The target is an antibiotic biosynthesis monooxygenase from a Caulobacteraceae bacterium, and the sequence shown may be a single domain of it. The binder is an antibody Fv, made of a heavy and a light variable domain. All structures and binding outcomes described here are computed predictions; none has been measured in a laboratory.

Target sequence: MAVGAVARFRCAPGAEDKVAEILTRLRGDVRKEPGNLVYDIYRSRADPSAIVVLERYRDREAVRTHAGAAYVQAFGEAVRPLLQSDIEVEILQGVGDE

Starting binder, heavy and light chains: VH: QVQLQQSGAELVRPGTSVKISCKASGYYFGFIYIGWVKQRPGHGLEWIGDILFYYKLENYNEKFKGKATLTADTSSSTAYMQLSSLTSEDSAVYFCATHSRDQIYWGQGTTLTVSS VL: DIQMTQSSSSFSVSLGDRTTITCKASEDISNKLAWFQQKPGNAPRLLISGASSRATGVPSRFSGSGSGKDYTLSITSLQTEDVATYYCQQSYGSKLTFGGGTKLEIK

Here is the predicted structure of the unmutated complex.
């Protein structure tokens, strides 16, 4: 069953462009994962400090593979000082054939 | 450096439940998961399961489904393992560990004694 | 589940000797293998990851080798501090598994 996720990055003031840059580099690696179906990066229109990533994976194993990857671990270390709060992740279940 | 601090030793009665905590402290970042390992005296290491910390997705050894429940609280940087319907077979040292491609950090262990 | 077998449960070895510990997986694990050292009363310590990559701070007398299903931890110039139990662990499957452990003792 496919797994959706919404990740919200609340950036420290002035760090928004740097966080977007780091996420863009991560996206290149994530999209090479056989189990990643979607990895799209957006700026929030309502909250200028927020960057939102929409993710979709083939199954729970694909999410586990993604989260355990060395480049994801390195990304987390690089981005954390640029955030004003913990990354907020909401896991989503597909409706119907999703 | 990441440090994992586990809750203290527990002495409990059969049939009860216990909740063991594993707090990440020091410099904590990113997408990690916390794994849990059981070690009985004279036995080896037995993987119980792990939880993806931010995704809060659990993965269990089949032997421990129904016995162990893994949760995580990102606001306190703490993972929890609840063990239910305790028996003497649950007496062991329990470790948490964070898994990384390059490094693994272990908690100090929590001794659980289930005594009638 | 992927089963990990360490064929010897214990060895007695002399100081200064070389010894090897073997670990066999029930299927090809693509070098997703780690070796841990554990002394009584302590948490395990990572020695080797990725079958052959020595962790930071681990003496060069420890080395790992192998591929596919068959993996080896080598300890040269055995010292008293090397008396411990050694475990292999695979991380290829979604469900991690350990070998049964091999205890090293001094003759």
């Amino acid at each position: 069953m496919a797994v959706g996720a919404v990740a919200r990055f609340r950036c420290a003031p002035g760090a928004e462009d740097k966080v977007a840059e780091i996420l863009t580099r991560l996206r290149g690696d994530v999209r090479k994962e056989p189990g990643n179906l979607v990895y799209d990066i957006y700026r929030s229109r309502a909250d200028p400090s927020a960057i939102v990533v929409l993710e979709r994976y083939r199954d729970r194993e694909a999410v586990r593979t993604h989260a355990g990857a060395a480049y994801v671990q390195a990304f987390g270390e690089a981005v954390r000082p640029l955030l004003q709060s913990d990354i907020e992740v909401e896991i989503l279940q597909g409706v119907g054939d999703e | 450096q990441v440090q994992l601090q586990q809750s203290g030793a527990e002495l409990v009665r059969p049939g009860t439940s216990v909740k063991i905590s594993c707090k990440a402290s020091g410099y904590y970042f990113g997408f990690i998961y916390i794994g849990w390992v059981k070690q009985r005296p004279g036995h080896g290491l037995e993987w119980i399961g792990d939880i993806l910390f931010y995704y809060k997705l659990e993965n269990y050894n089949e032997k421990f489904k129904g016995k162990a429940t893994l949760t995580a609280d990102t606001s306190s940087s703490t993972a929890y393992m609840q063990l239910s319907s305790l028996t003497s077979e649950d007496s062991a040292v329990y470790f948490c560990a964070t898994h990384s491609r390059d490094q693994i950090y272990w908690g100090q262990g929590t001794t659980l004694t289930v005594s009638s | 589940d992927i089963q990990m077998t360490q064929s010897s449960s214990s060895f007695s070895v002399s100081l200064g000797d070389r010894t090897t510990i073997t670990c066999k997986a029930s299927e090809d694990i693509s070098n997703k293998l780690a070796w841990f050292q554990q002394k009584p009363g302590n948490a395990p310590r990572l020695l080797i990851s990725g079958a052959s990559s020595r962790a930071t701070g681990v003496p060069s007398r420890f080395s790992g080798s192998g591929s596919g299903k068959d993996y080896t931890l080598s300890i040269t110039s055995l010292q008293t501090e090397d008396v411990a139990t050694y475990y292999c662990q695979q991380s290829y499957g979604s469900k991690l598994t350990f070998g049964g452990g091999t205890k090293l003792e001094i003759k």

Residues are numbered sequentially along each chain as shown, not by an antibody numbering scheme. The site combines a helical face, including target Arg60, Val63, Arg64, Ala67, Val72 and Phe75, with neighboring strand residues Glu55, Val89 and Ile91. It is therefore largely hydrophobic, with charged residues among the greasy ones. In the starting model, the second heavy-chain loop (CDR-H2) makes most of the contacts. Heavy Asp50 forms a salt bridge with target Arg64, and heavy Leu52 lies against Val63, Arg64 and Ala67. Heavy Phe31, in CDR-H1, covers Val72 and Phe75, while light Ser94 makes a backbone hydrogen bond to Arg64.

Variant 1: heavy tyrosine 55 to threonine, light leucine 96 to phenylalanine

Predicted binding verdict, heavy tyrosine 55 to threonine with light leucine 96 to phenylalanine in the binder: much worse. The working design remains the starting one. Heavy Tyr55, in CDR-H2, hydrogen-bonds to target Glu55 and covers Val63, Val89 and Ile91. Light Leu96, in CDR-L3, has no steady target contact. Neither replacement is placed reliably by the model. Threonine is smaller and has no aromatic ring, which probably costs hydrophobic cover, but the paired mutations cannot be separated here.

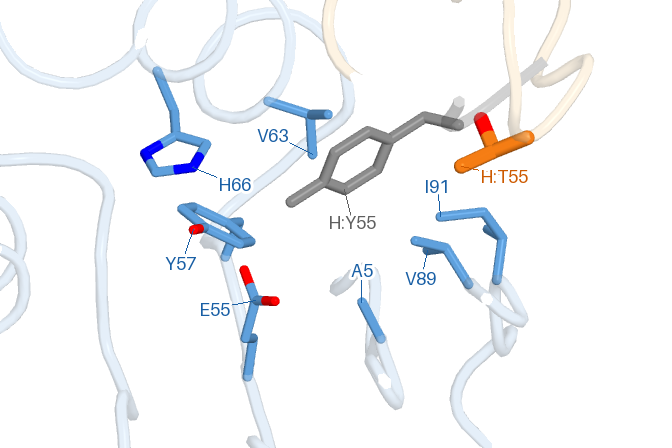
Heavy tyrosine 55 to threonine near target Glu55, Val63, Val89 and Ile91, with the old side chain gray, the new one orange and target residues blue. Throughout, dashed lines are the polar contacts of just the one model drawn; some don't hold up in repeat predictions, and the text doesn't count them.

Variant 2: heavy tyrosine 55 to valine

Heavy tyrosine 55 to valine, within the binding region of the binder, is predicted to disfavor binding to the target strongly. The mutation is dropped. Tyr55 offers both a ring against Val63, Val89 and Ile91 and a hydrogen bond to Glu55. Valine is hydrophobic but small, and its side chain cannot hydrogen-bond, so both contributions are probably weakened. Its position in the model is too uncertain to show what replaces them.

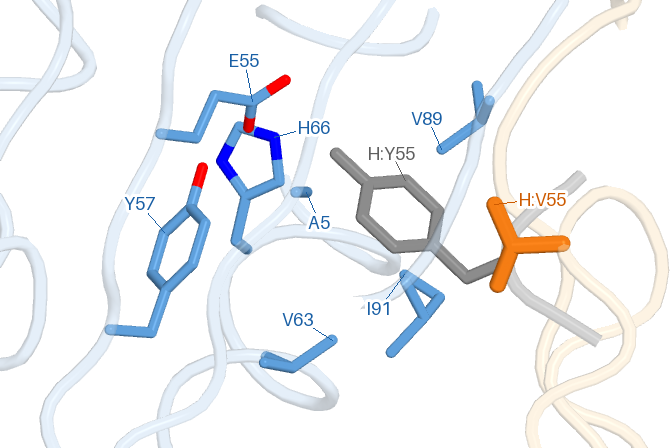
Heavy tyrosine 55 to valine, drawn with target Glu55, Val63, Val89 and Ile91.

Variant 3: heavy tyrosine 27 to phenylalanine, heavy arginine 101 to threonine

Predicted binding by the variant with heavy tyrosine 27 to phenylalanine and heavy arginine 101 to threonine resembles that of the working design, which stays unchanged. Position 27, in CDR-H1, has no steady target contact before or after. Arg101, in CDR-H3, also starts without one, whereas Thr101 rests against target Ala69 and Ala70. That small new contact brings no clear predicted gain, and the pairing could hide opposing effects.

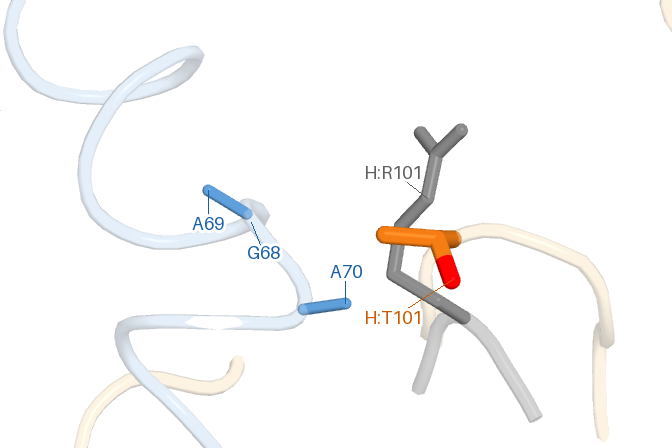
Heavy arginine 101 to threonine beside target Gly68, Ala69 and Ala70.

Variant 4: heavy leucine 57 to isoleucine

Predicted binding verdict, heavy leucine 57 to isoleucine in the binder: worse. Leucine is kept. Leu57, in CDR-H2, sits against target Arg60 and Val63. Isoleucine is equally hydrophobic and the same size, but branches closer to the backbone, so a poorer fit is a plausible cause. The model gives no dependable position for Ile57 to confirm this.

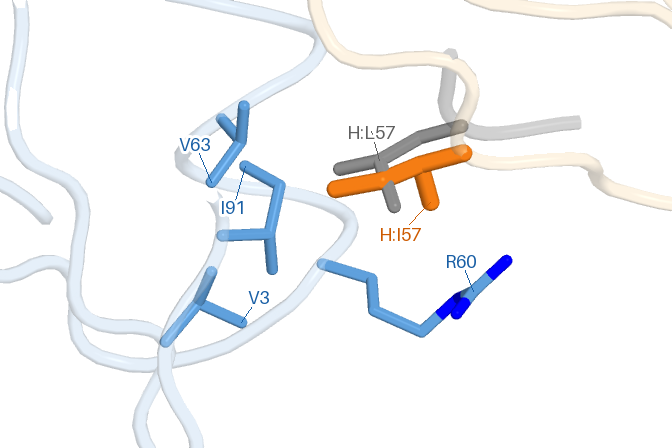
Heavy leucine 57 to isoleucine near target Arg60 and Val63.

Variant 5: heavy phenylalanine 29 to glutamate, heavy tyrosine 54 to valine

Heavy phenylalanine 29 to glutamate and heavy tyrosine 54 to valine, within the binding loops of the binder, are together predicted to disfavor binding to the target strongly. Neither is carried forward. Phe29, in CDR-H1, only grazes target Arg80; Tyr54, in CDR-H2, makes similarly slight contact with Asp86, Ile87 and Val89. The new side chains are not placed reliably. Such light contacts do not explain so large a predicted loss, nor show which mutation causes it.

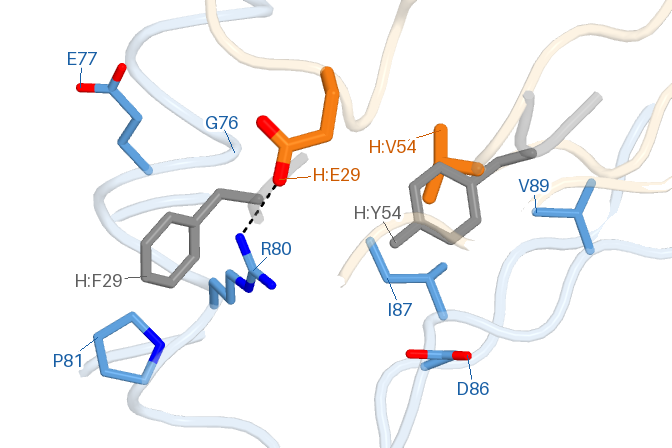
Heavy phenylalanine 29 to glutamate and heavy tyrosine 54 to valine, near target Arg80, Asp86, Ile87 and Val89.

Variant 6: heavy tyrosine 55 to histidine

Predicted binding by the heavy tyrosine 55 to histidine variant trails that of the working design, so tyrosine remains. Tyr55 still provides the hydrogen bond to target Glu55 and the cover over Val63, Val89 and Ile91. Histidine is aromatic and can hydrogen-bond, but it is smaller and more polar, and probably suits the hydrophobic part of this contact less well. Its own contacts cannot be read with confidence.

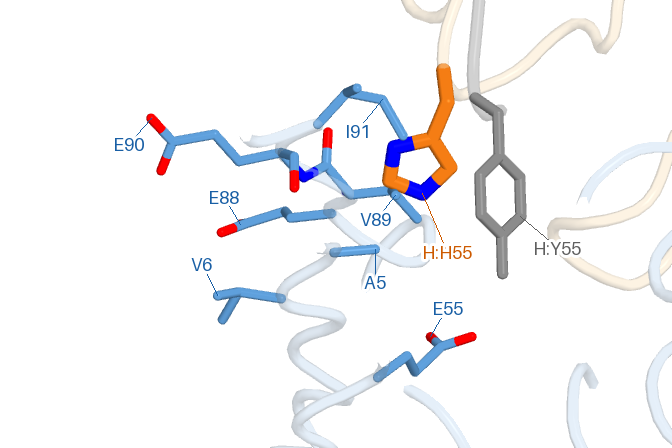
Heavy tyrosine 55 to histidine laid onto the earlier design's pose, with target Glu55, Val89 and Ile91.

Variant 7: heavy phenylalanine 29 to aspartate, heavy tyrosine 55 to glutamate

Predicted binding verdict, heavy phenylalanine 29 to aspartate with heavy tyrosine 55 to glutamate in the binder: much worse. The working design keeps both original residues. Phe29 has only a slight contact with target Arg80, while Tyr55 bonds to Glu55 and covers the nearby hydrophobic residues. At position 55, a second acid facing target Glu55 would probably be repelled. Neither new residue has a dependable modelled position, and this pair alone cannot divide the loss.

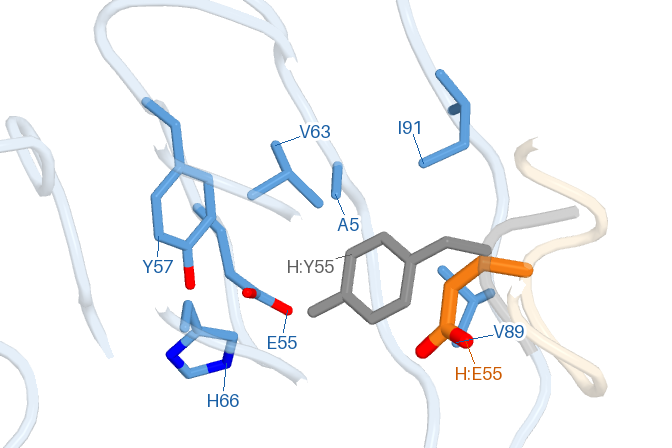
Heavy tyrosine 55 to glutamate laid onto the earlier design's pose, with target Glu55, Val63, Val89 and Ile91.

Variant 8: heavy tyrosine 55 to phenylalanine

Heavy tyrosine 55 to phenylalanine, within the binding region of the binder, is predicted to disfavor binding to the target. Tyrosine stays. This is the most conservative change at the position: the aromatic ring is retained and only the hydroxyl is removed. Phenylalanine's side chain cannot replace the hydrogen bond to target Glu55, which probably accounts for some of the loss. Whether its ring still covers Val63, Val89 and Ile91 is unclear from the model.

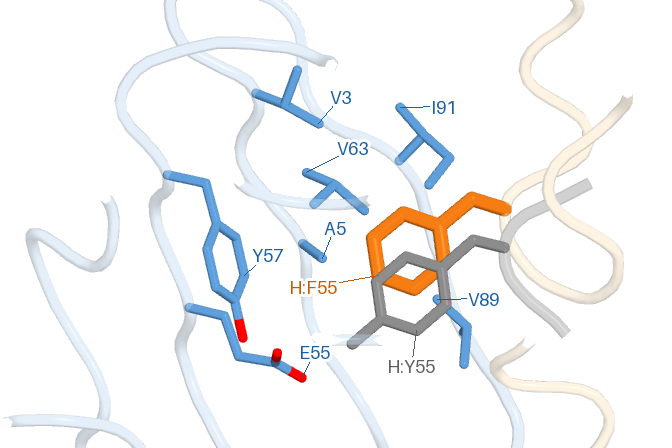
Heavy tyrosine 55 to phenylalanine, with target Glu55, Val63, Val89 and Ile91.

Variant 9: heavy phenylalanine 31 to tyrosine

Predicted binding by the heavy phenylalanine 31 to tyrosine variant resembles that of the working design, which keeps phenylalanine. Both residues, at the same point in CDR-H1, lie against target Val72 and Phe75. The aromatic ring common to both probably preserves this hydrophobic contact, and the added hydroxyl gains no recorded partner.

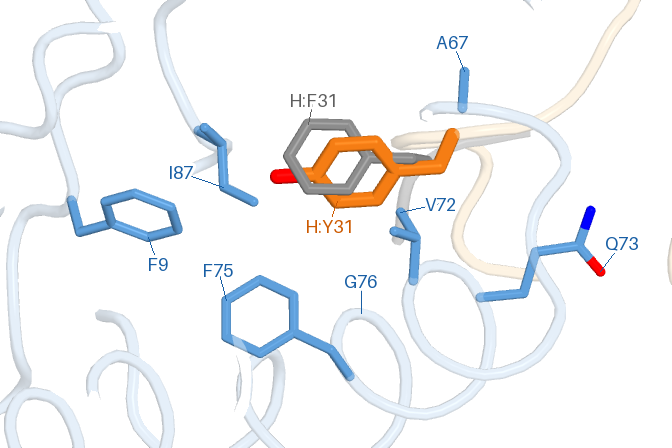
Heavy phenylalanine 31 to tyrosine against target Val72 and Phe75.

Variant 10: heavy tyrosine 55 to glutamate

Predicted binding verdict, heavy tyrosine 55 to glutamate in the binder: worse. The mutation is not adopted. Here glutamate is tested alone, so the predicted loss belongs to position 55. It gives up the ring over target Val63, Val89 and Ile91 and sets a negative charge near Glu55, a likely source of repulsion. The predicted loss is smaller than when aspartate 29 accompanies it, which hints that the acid at 29 does further harm.

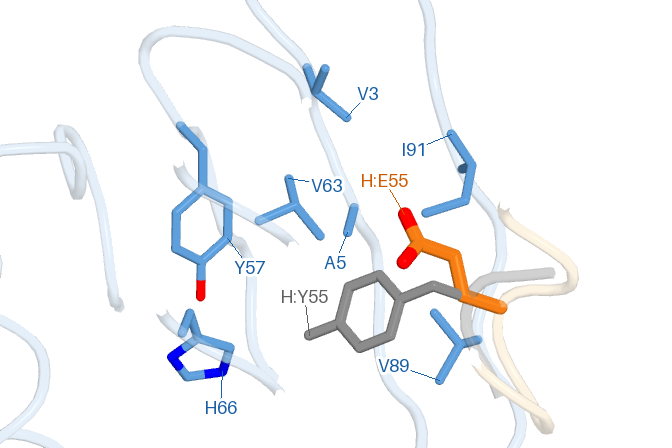
Heavy tyrosine 55 to glutamate laid onto the earlier design's pose, near target Val63, Val89 and Ile91.

Variant 11: heavy tyrosine 33 to phenylalanine, light leucine 96 to lysine

Heavy tyrosine 33 to phenylalanine and light leucine 96 to lysine, within the binding loops of the binder, are together predicted to favor binding to the target. Both enter the working design. Tyr33, in CDR-H1, has only marginal contact with target Arg64 and Gly68; Phe33 settles more firmly against Arg64, where heavy Asn59 also gains contact. Light position 96 touches nothing steadily before or after. The contacts point toward Phe33, but the two contributions are not isolated.

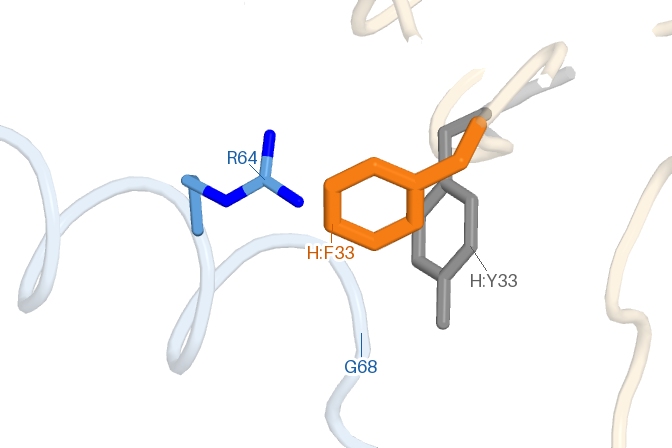
Heavy tyrosine 33 to phenylalanine beside target Arg64 and Gly68.

Variant 12: heavy tyrosine 54 to leucine

Predicted binding by the heavy tyrosine 54 to leucine variant surpasses that of the working design, and leucine is carried forward. Tyr54 touches target Asp86, Ile87 and Val89 only lightly, whereas Leu54 makes firmer contact with Ile87 and Val89. A compact hydrophobic side chain probably suits these hydrophobic neighbors. Elsewhere, the backbone hydrogen bond to target Gln73 passes from heavy Arg101 to heavy Phe31.

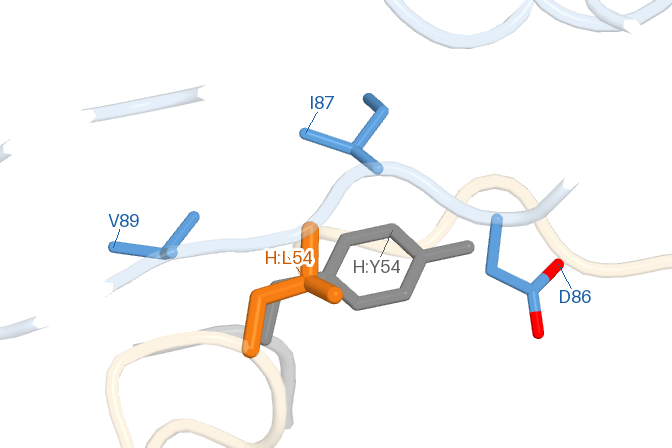
Heavy tyrosine 54 to leucine near target Asp86, Ile87 and Val89.

Variant 13: heavy isoleucine 32 to tyrosine, heavy glutamate 58 to aspartate

Predicted binding verdict, heavy isoleucine 32 to tyrosine with heavy glutamate 58 to aspartate in the binder: improved. Both join the working design. Ile32, in CDR-H1, has no steady contact, while Tyr32 lies against target Gln73. Position 58, in CDR-H2, keeps its backbone hydrogen bond to Arg60. Nearby, heavy Tyr28 gains contact with Gly76 and Ile87 and a backbone hydrogen bond to Glu77, though heavy Arg101 loses its salt bridge with Glu77. The added CDR-H1 contacts probably help, but credit cannot be divided between the mutations.

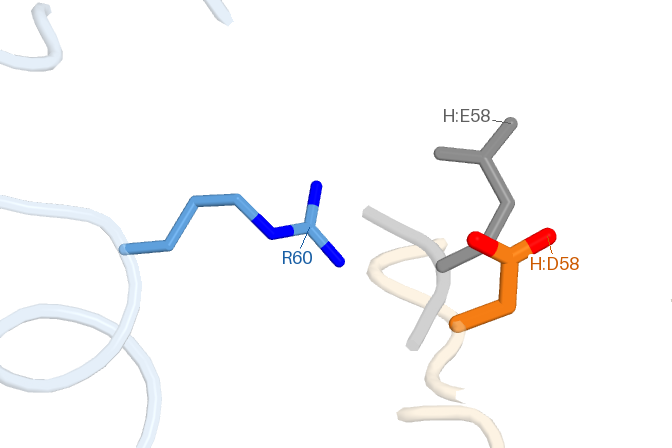
Heavy glutamate 58 to aspartate beside target Arg60.

Variant 14: heavy arginine 101 to lysine, light alanine 55 to isoleucine

Heavy arginine 101 to lysine and light alanine 55 to isoleucine, within the antibody's loops, are together predicted to have a neutral influence on binding to the target. Neither is adopted. Arg101 now has no steady target contact, and Lys101 merely grazes Gln73. Light position 55, in CDR-L2, remains without contact. With positive charge retained at 101 and little altered at the interface, a similar result is unsurprising.

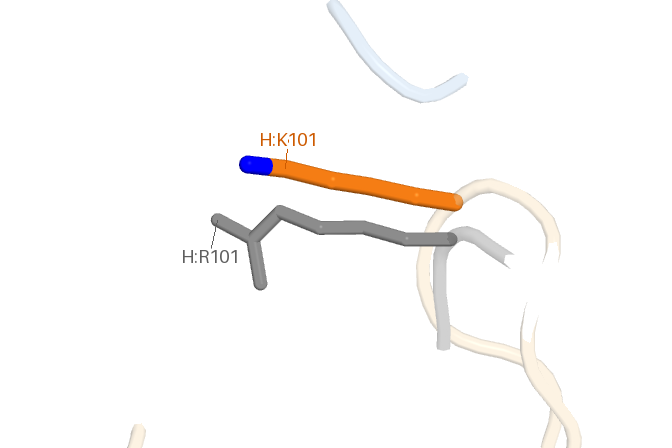
Heavy arginine 101 to lysine, with no target residue close enough to be drawn.

Variant 15: heavy tyrosine 28 to phenylalanine, heavy leucine 57 to tyrosine

Predicted binding by the variant with heavy tyrosine 28 to phenylalanine and heavy leucine 57 to tyrosine falls far behind that of the working design, which retains Tyr28 and Leu57. Tyr28 touches target Gly76, Arg80, Asp86 and Ile87, with hydrogen bonds to Asp86 and, through its backbone, Glu77. Phe28 loses all these steady contacts. Tyr57 still meets Arg60 and Val63 but loses Arg64. Heavy Arg101 regains its links to Gln73 and Glu77, evidently without compensating. The lost Tyr28 contacts are a likely contributor, though the mutations are not separated.

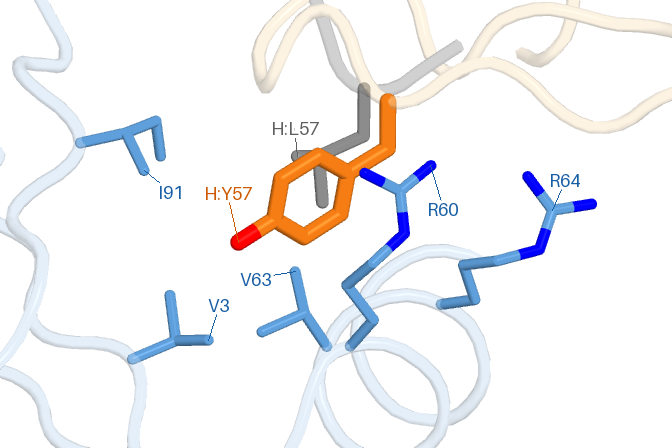
Heavy leucine 57 to tyrosine near target Arg60, Val63 and Arg64.

Variant 16: heavy lysine 56 to threonine

Predicted binding verdict, heavy lysine 56 to threonine in the binder: worse. Lysine stays. Position 56, in CDR-H2, has no steady target contact with either residue. The recorded change is indirect: heavy Tyr28 no longer rests against target Ile87. That may contribute, but the contacts do not show why a mutation at 56 would cause it.

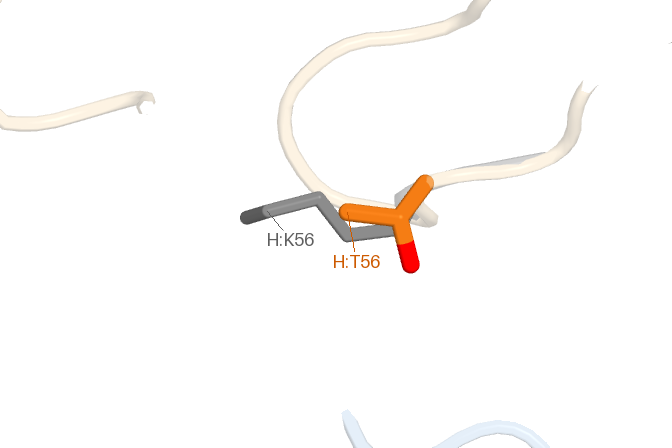
Heavy lysine 56 to threonine, with no target residue close enough to be drawn.

The final design

The best design is the one reached with variant 13. It combines heavy Tyr32, Phe33, Leu54 and Asp58 with light Lys96, and is predicted to bind far better than the starting design.

Final binder, heavy and light chains: VH: QVQLQQSGAELVRPGTSVKISCKASGYYFGFYFIGWVKQRPGHGLEWIGDILFLYKLDNYNEKFKGKATLTADTSSSTAYMQLSSLTSEDSAVYFCATHSRDQIYWGQGTTLTVSS VL: DIQMTQSSSSFSVSLGDRTTITCKASEDISNKLAWFQQKPGNAPRLLISGASSRATGVPSRFSGSGSGKDYTLSITSLQTEDVATYYCQQSYGSKKTFGGGTKLEIK

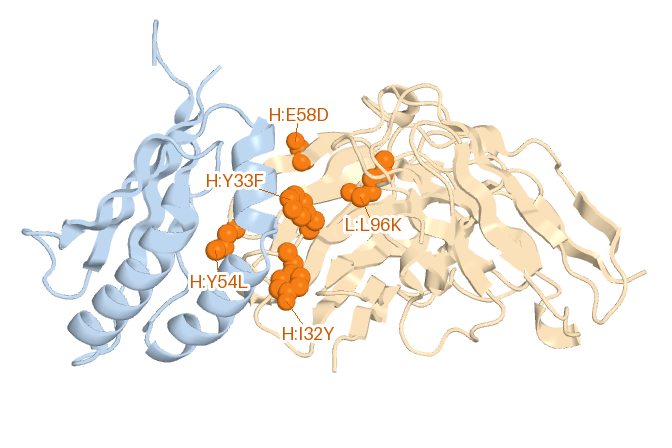
The whole final complex, with the target pale blue, the binder pale orange and the side chains that differ from the start shown as orange spheres.

What this target wants from a binder

The predictions favor a heavy-chain interface built on CDR-H1 and CDR-H2. Heavy position 55 gives the clearest lesson: keep tyrosine, whose ring covers target Val63, Val89 and Ile91 while it hydrogen-bonds to Glu55. Every substitute tried there is predicted to be worse, including phenylalanine, so a ring alone is not enough; avoid small or acidic replacements.

At heavy 54, leucine suits target Ile87 and Val89; valine appears only in a poor pair, so its own effect is unknown. Leucine is also favored at 57, against Arg60, Val63 and Arg64. Isoleucine is predicted to be worse there, and tyrosine is unpromising but tested only alongside another mutation.

In CDR-H1, an aromatic residue suits position 31, where phenylalanine and tyrosine perform alike. Tyrosine at 28 and 32 and phenylalanine at 33 make useful modelled contacts, though their separate effects remain unproven. Acids at 29 are best avoided, with similar caution. Heavy Asp50 merits keeping for its salt bridge with target Arg64, although no variant tests it. Heavy Lys56 also merits keeping, for reasons the contacts do not reveal. Heavy 101 appears more tolerant, but its substitutes were tried only in pairs.